The target was Protein TonB, with the sequence: MLIYIHGIGVFMKKGFIGTIFLCGMLLGCSSSAKNPQPKLLYSPNPAYPYYALANRIEGGVAVRYNVGVDGKISKLWILKSEPQHLFDSAVIAAMAQWRYEANKPTQGLTKTIYFKLQAPSD

The starting minibinder had the sequence: SSEEIERLEEELRELSEEFNRLLTENFEEAQAGGENAKEKSREYQYKLGMIYLRYRKADKKLEYLLENQ

Structure prediction before any mutation:
Amino acid sequence: MLIYIHGIGVFMKKGFIGTIFLCGMLLGCSSSAKNPQPKLLYSPNPAYPYYALANRIEGGVAVRYNVGVDGKISKLWILKSEPQHLFDSAVIAAMAQWRYEANKPTQGLTKTIYFKLQAPSD
Amino acid sequence: SSEEIERLEEELRELSEEFNRLLTENFEEAQAGGENAKEKSREYQYKLGMIYLRYRKADKKLEYLLENQ
Repeated sequence: MLIYIHGIGVFMKKGFIGTIFLCGMLLGCSSSAKNPQPKLLYSPNPAYPYYALANRIEGGVAVRYNVGVDGKISKLWILKSEPQHLFDSAVIAAMAQWRYEANKPTQGLTKTIYFKLQAPSD
Repeated sequence: SSEEIERLEEELRELSEEFNRLLTENFEEAQAGGENAKEKSREYQYKLGMIYLRYRKADKKLEYLLENQ
């Protein structure tokens, strides 16, 4: 199981990558998923990392992932993490526990998980 | 300054490689579960958090040097 982190592109961030690429040609959306997607049956929320909570840091992690025939995530890529590296572990630990319906393997799913503090306006 | 920039770039690369390795292990251990899964998850979160702090410090220093070249 390979988890790809933006870390390899660390030095390239200082160069220039404005655009999220998609290698040019998007086909008309692999993620458009005209096929039925597997139902997500169990998806615990990530724990807020203590350092981030104590320092009131908010952020998010965008991922791409595949679901295997057993309903488990079989491969996961971290596409973007802000702040970099801070929330990755929490997201990985939560998504490792996610379970989808079996026998509907699917590739190229995406999700962005946000970490937000409770608004004080309540 | 050029030599320090190269040193920081190497440090960031090394920290990223270790981070990726530990993240992969964290995912595999959390997915497998087992009787100590919560304790292992806490250990990975601690180790990854320490790498985050080292990474952030080195990255900020590098950013400053590049902007003030």

None of these binders was made or assayed, so every structure and every effect on binding is a computed prediction.

The first step was p.Asn26Gln, in the binder's first helix, and what it produced was tighter predicted binding. Asn26 had only grazed Ser89, Ile92 and Ala93 on a target helix. Gln26, longer by one methylene group, rested against Ser89 and Ile92 and hydrogen-bonded to both the backbone and the side chain of Ser89. The extra reach probably brought the amide within bonding distance. This variant became the current lead.

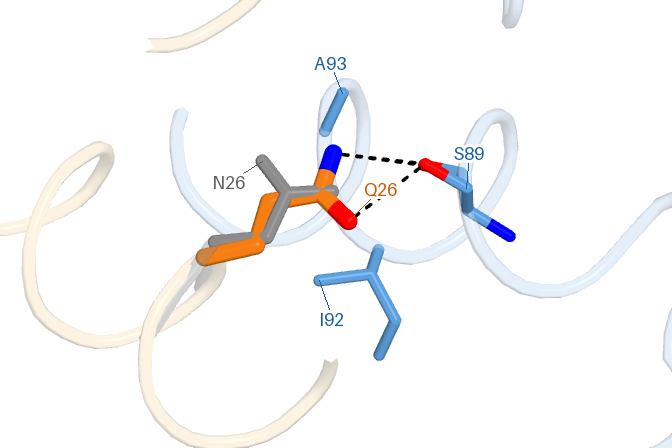
The p.Asn26Gln edit, with the old side chain in gray, the new one in orange, and target residues Ser89, Ile92 and Ala93 in blue. Throughout, dashed lines are the polar contacts of just the one model drawn; the text counts only contacts that most of the models share.

Per the model, p.Leu48Ala with p.Tyr52Phe, both in the binder's second helix, probably enhanced recognition of the target. Leu48 had leaned on target Ser89, which Ala48 hardly reached. Phe52 lacked the tyrosine hydroxyl but kept the same target partners, Tyr51, His85 and Leu86. Elsewhere, binder Gln45 gained contact with target Ala93, while binder Phe27 lost target Ala96. A smaller residue at 48 may have let the helices settle differently, but neither edit could be credited alone. Both were carried forward.

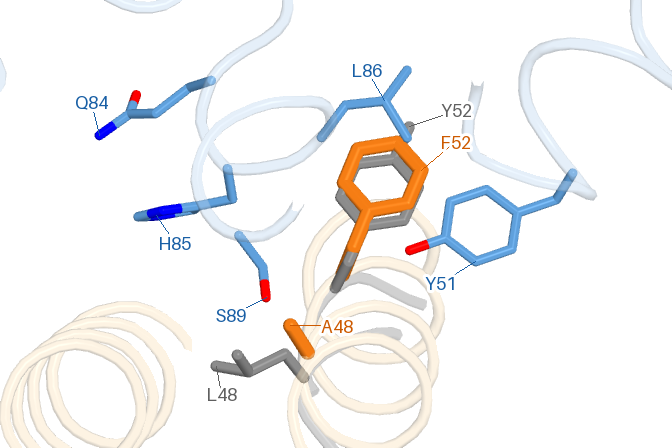
The p.Leu48Ala and p.Tyr52Phe edits beside target Tyr51, His85, Leu86 and Ser89.

With p.Ala30Gly and p.Gln31Val in the first helix, the next variant was predicted to outperform the current lead as a binder. Position 30 only brushed target Ala96, whether as alanine or glycine. Gln31 had hydrogen-bonded to the backbone of target Ile73, whereas Val31 nestled against target Lys72 and Ala96. A compact nonpolar group may suit the alanine methyl and the hydrocarbon part of the lysine, although its effect was not separated from that of the glycine. Both edits joined the current lead.

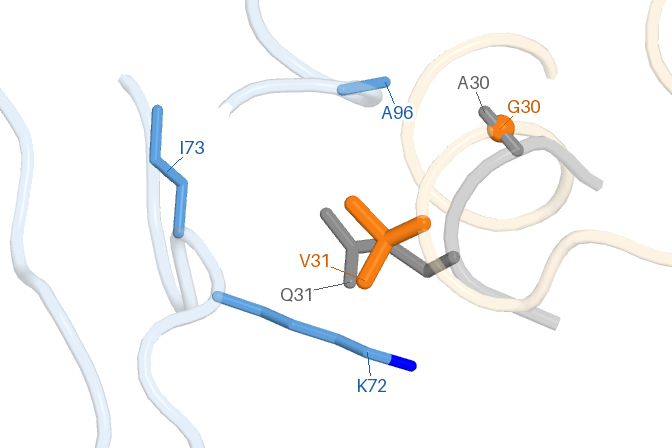
The p.Ala30Gly and p.Gln31Val edits near target Lys72, Ile73 and Ala96.

Predicted affinity after p.Phe19Tyr in the first helix and p.Gln45Ile in the second showed a steep decline from the current lead. Tyr19 preserved the ring's contacts with target His85 and Asp88, adding hydrogen bonds to Asp88 and the His85 backbone. Ile45 still met target Ser89 but exchanged Ala93 for Ala90. New hydrogen bonds do not always repay the cost of stripping water from polar groups, and branched isoleucine may have fitted less well than glutamine. Either edit could have been responsible, and neither was kept.

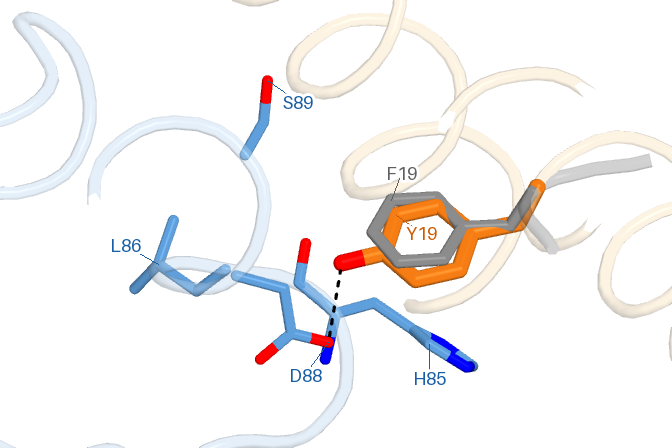
The p.Phe19Tyr edit with target His85, Leu86, Asp88 and Ser89.

What p.Tyr55Arg produced, in the second helix, was essentially unaltered predicted binding. Tyr55 had lain against His85 in a target loop, and Arg55 maintained that contact while adding a hydrogen bond to it. The cost of ordering a flexible side chain may have offset the new bond. The current lead retained Tyr55.

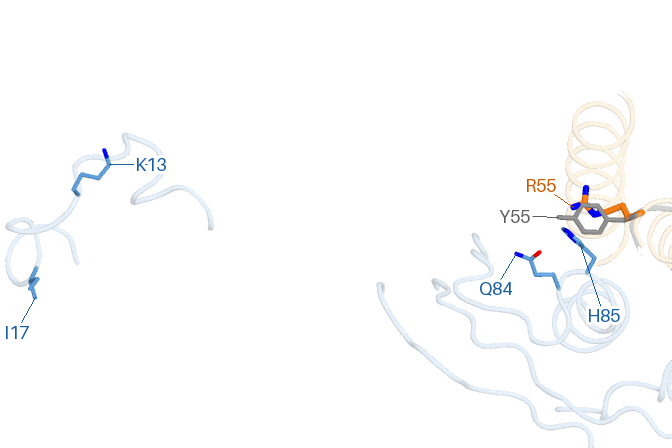
The p.Tyr55Arg edit with target Lys13, Ile17, Gln84 and His85.

According to the model, p.Phe27Leu in the first helix and p.Phe52Tyr in the second probably left recognition intact. Phe27 had spread across target Ile73, the strand residues Ser74, Lys75 and Leu76, and Ile92. The smaller Leu27 engaged Ile92 and Ala96, suggesting that another hydrophobic side chain could find a workable fit nearby. Tyr52 met target Tyr51, His85 and Leu86 just as phenylalanine had. The pair was not adopted.

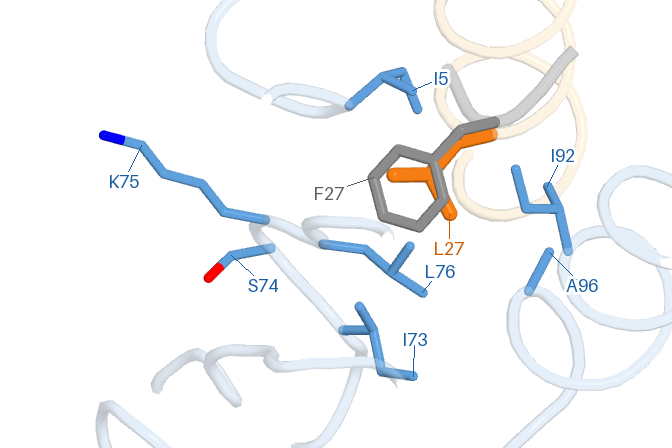
The p.Phe27Leu edit among target Ile73, Ser74, Lys75, Leu76, Ile92 and Ala96.

When p.Phe27Asp went ahead, the current lead was expected to remain by far the better binder. The ring that had covered target Ile73 through Leu76 and Ile92 gave way to a short carboxylate, and the binder could no longer be placed reliably on the target. Removing a broad nonpolar contact and presenting a charge to hydrophobic residues were likely causes. The edit was discarded.

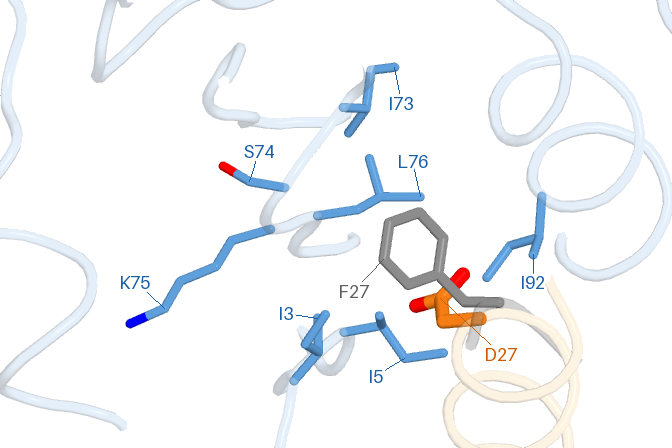
The p.Phe27Asp variant laid onto the earlier design's pose, with target Ile73, Leu76 and Ile92.

Computed affinity for p.Leu12Phe with p.Phe52Val declined from that of the current lead. Position 12, in the first helix, made no lasting contact with the target in either form. Val52 still touched target His85 and Leu86 but lost Tyr51, and binder Leu23 parted from target Asp88. Valine was plausibly too short to span the site, though an indirect effect of Phe12 could not be excluded. Both edits were dropped.

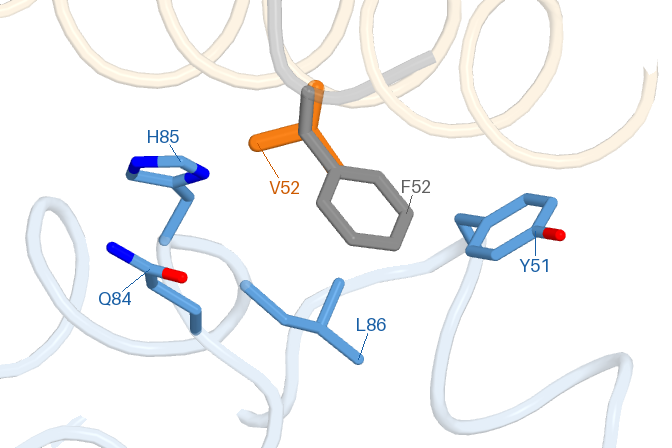
The p.Phe52Val edit with target Tyr51, Gln84, His85 and Leu86.

What p.Gln45Arg produced was weaker modelled binding. Arginine sat against the same target helix residues as glutamine, Ser89 and Ala93, so the contacts did not explain the difference. A bulkier, charged group may have been harder to accommodate between the helices. Gln45 stayed in the current lead.

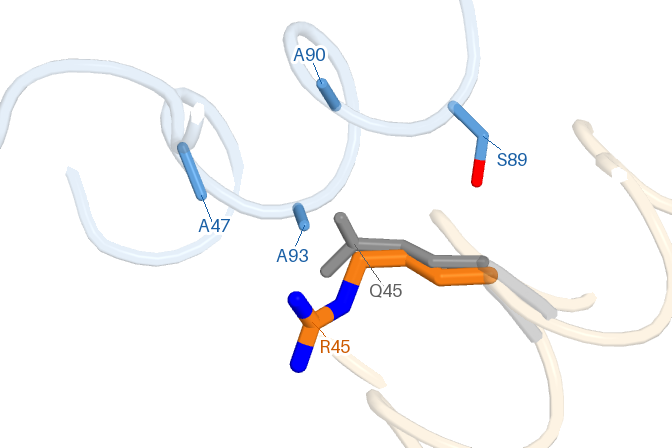
The p.Gln45Arg edit near target Ala47, Ser89, Ala90 and Ala93.

Per the model, p.Gln26Ser with p.Phe52Ile probably impaired recognition severely. Ser26 had no persistent hold on the target, giving up glutamine's hydrogen bonds to Ser89 and its packing against Ser89 and Ile92. Ile52, like valine, retained target His85 and Leu86 but missed Tyr51. Binder Phe27 picked up target Ala96, evidently without making up the deficit. Both new side chains seemed to lack reach, but their shares of the loss were unresolved, and neither was retained.

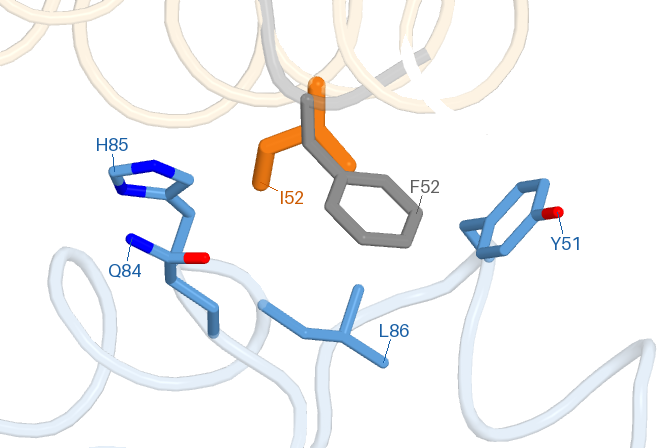
The p.Phe52Ile edit beside target Tyr51, Gln84, His85 and Leu86.

Against a variant carrying p.Phe27Asn and p.Val31Ile, the current lead was predicted to be much the better binder. No dependable arrangement of the complex emerged to replace the one in which Phe27 lay along the target strand and Val31 met target Lys72 and Ala96. The resemblance to the aspartate result pointed toward the small, polar Asn27, although the added bulk of Ile31 might have contributed. The edits were set aside.

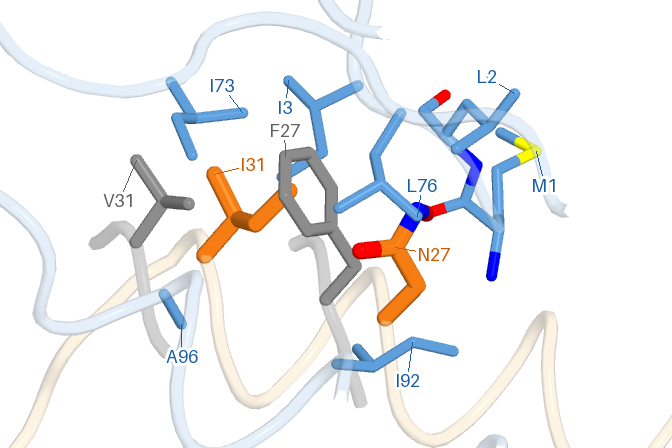
The p.Phe27Asn and p.Val31Ile edits with target Ile73, Leu76, Ile92 and Ala96.

Expected affinity after p.Tyr44Leu and p.Leu62Arg, both in the second helix, fell below that of the current lead. Position 44 only skimmed target Ser89 before and after, and position 62 had no regular target partner. Binder Gln26 even gained contact with target Ala93, and the backbone of binder Val31 formed a hydrogen bond to target Lys72. These contacts did not account for the decline, and the current lead stood.

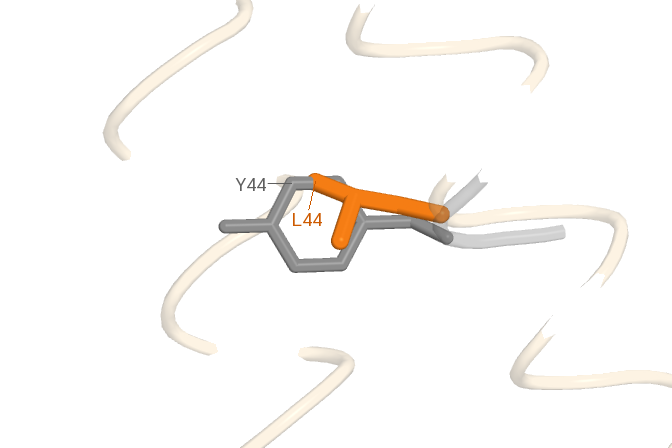
The p.Tyr44Leu edit, with no target residue close enough to be drawn.

What p.Asn20Asp produced, in the first helix, was practically unchanged predicted binding. Neither the amide nor the similarly sized carboxylate engaged the target consistently, which probably explained why the added charge mattered so little. The edit was not carried forward.

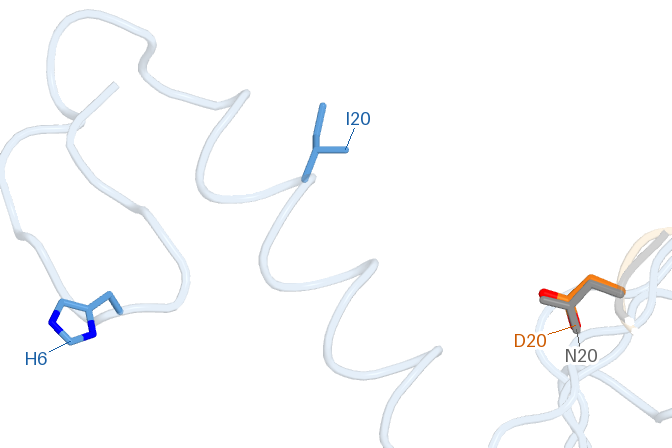
The p.Asn20Asp edit with target His6 and Ile20.

In the model, p.Asn20Leu with p.Phe52Met probably preserved recognition of the target. Position 20 again found no stable partner. Met52 reached target Tyr51, His85 and Leu86, as the ring had, although binder Arg56 lost its hydrogen bond to Tyr51. A long, unbranched nonpolar chain thus appeared able to cover a site that valine and isoleucine had covered only in part. The current lead was left as it was.

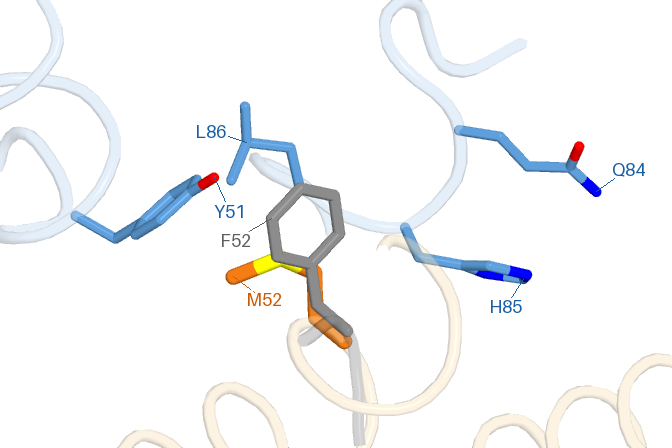
The p.Phe52Met edit near target Tyr51, Gln84, His85 and Leu86.

With p.Leu23Ala in the first helix and p.Tyr55Phe in the second, the variant was predicted to roughly match the current lead as a binder. Leu23 had pressed against target Asp88, Ser89 and Ile92, whereas Ala23 made only glancing contact with Ile92. Phe55 kept target His85 and added Gln84. Either the leucine contributed less than its contacts suggested, or Phe55 compensated for its removal. Neither edit was taken up.

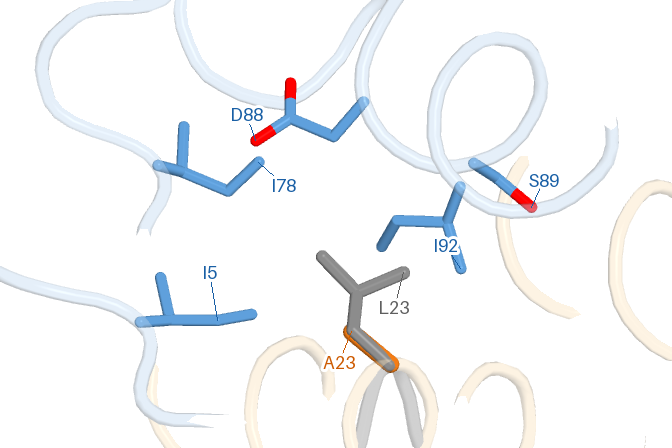
The p.Leu23Ala edit with target Ile78, Asp88, Ser89 and Ile92.

Modelled affinity for p.Thr24Gln showed no real departure from the current lead. This first-helix position lacked sustained contact with the target as either threonine or glutamine, so the longer polar side chain apparently had nothing useful to reach. Thr24 remained.

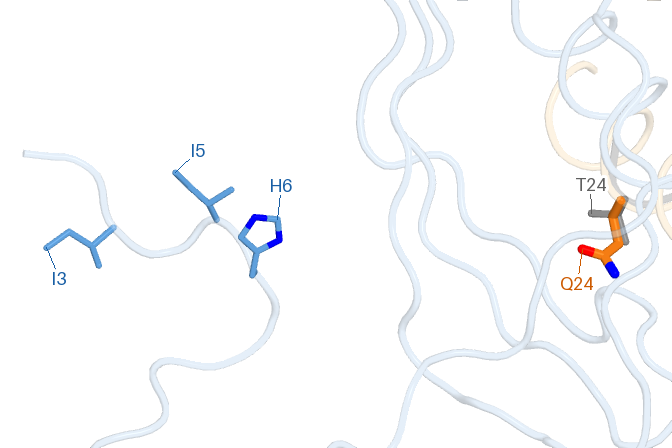
The p.Thr24Gln edit with target Ile3, Ile5 and His6.

What p.Phe27Asn and p.Leu62Ile produced together was far weaker predicted binding. The variant had no trustworthy position on the target, so no new contacts could be assigned. Leu62 had held no steady place in the interface, whereas Phe27 had bridged the target strand and Ile92, making the loss of the ring the likelier cause. Both edits were rejected.

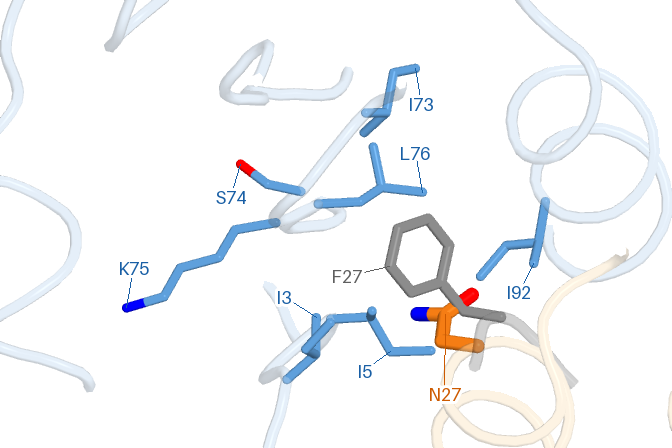
The variant carrying p.Phe27Asn laid onto the earlier design's pose, with target Ile73, Leu76 and Ile92.

Per the model, p.Phe27Tyr probably impaired recognition greatly. Tyrosine kept the aromatic ring and added only a hydroxyl, yet the binder's placement became uncertain. Where phenylalanine had fitted against target Ile73 through Leu76 and Ile92, there may have been neither room nor a hydrogen-bonding partner for that group. The current lead kept Phe27.

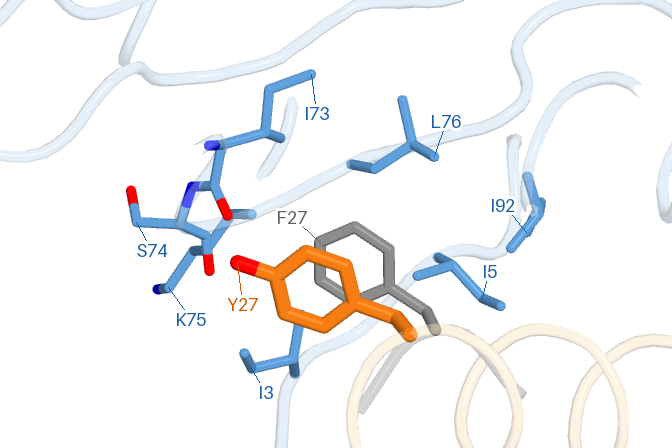
The p.Phe27Tyr variant laid onto the earlier design's pose, with target Ile73, Ser74, Lys75, Leu76 and Ile92.

When p.Phe27Arg and p.Glu28Arg went ahead in the first helix, the current lead was expected to be the better binder by a wide margin. No convincing bound arrangement was found. Glu28 had lacked a consistent target partner, while Arg27 put a positive charge where the ring had met target Ile73, Leu76, Ile92 and the like-charged Lys75. That mismatch was a plausible cause, though the charge reversal at 28 was not examined alone. Neither edit was kept.

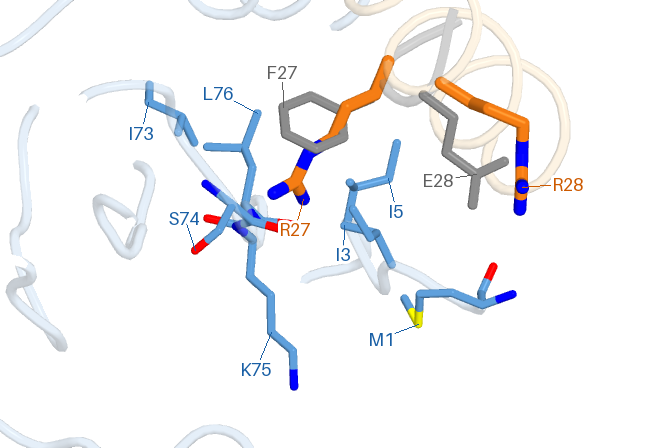
The p.Phe27Arg and p.Glu28Arg variant laid onto the earlier design's pose, with target Ile73, Ser74, Lys75 and Leu76.

The best design overall came from the third step and carried p.Asn26Gln, p.Ala30Gly, p.Gln31Val, p.Leu48Ala and p.Tyr52Phe. It was predicted to bind far better than the starting design, through a confidently modelled interface.

Its sequence was: SSEEIERLEEELRELSEEFNRLLTEQFEEGVAGGENAKEKSREYQYKAGMIFLRYRKADKKLEYLLENQ

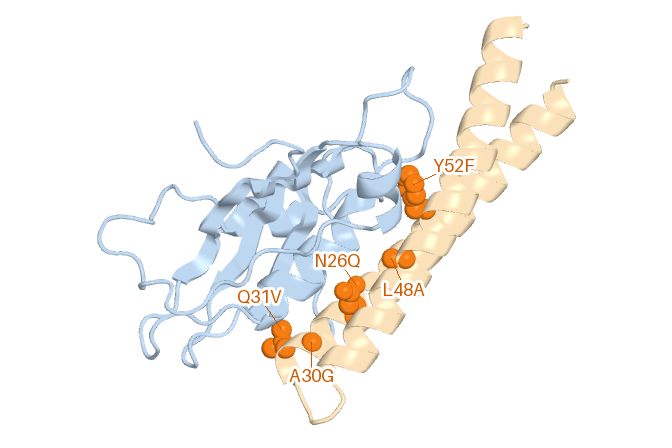
The whole final complex, with the target in pale blue, the binder in pale orange, and side chains that differ from the start as orange spheres.

The predictions favored, above all, a hydrophobic side chain at binder position 27, where phenylalanine covered target Ile73 through Leu76 and Ile92. Leucine was tolerated in a paired edit, but every variant with aspartate, asparagine, arginine or tyrosine there fared far worse. They also favored glutamine at binder position 26, long enough to hydrogen-bond to target Ser89, and a residue at 52 that reached target Tyr51 as well as His85 and Leu86. Phenylalanine, tyrosine and methionine did so, whereas valine and isoleucine fell short and appeared only in poorer variants.

The preferred binder also had Val31 against target Lys72 and Ala96 and small residues at 30 and 48, though each arrived as part of a pair. Binder Ser16, Phe19 and Tyr55 gathered around target His85, binder Leu23 lay along the target helix, and binder Leu53 and Arg56 engaged target Tyr51. The predictions favored keeping Gln45 over arginine, and avoiding the combinations of Tyr19 with Ile45 and Leu44 with Arg62. Binder positions 20, 23, 24 and 55 accepted the substitutions tried with little change in predicted binding.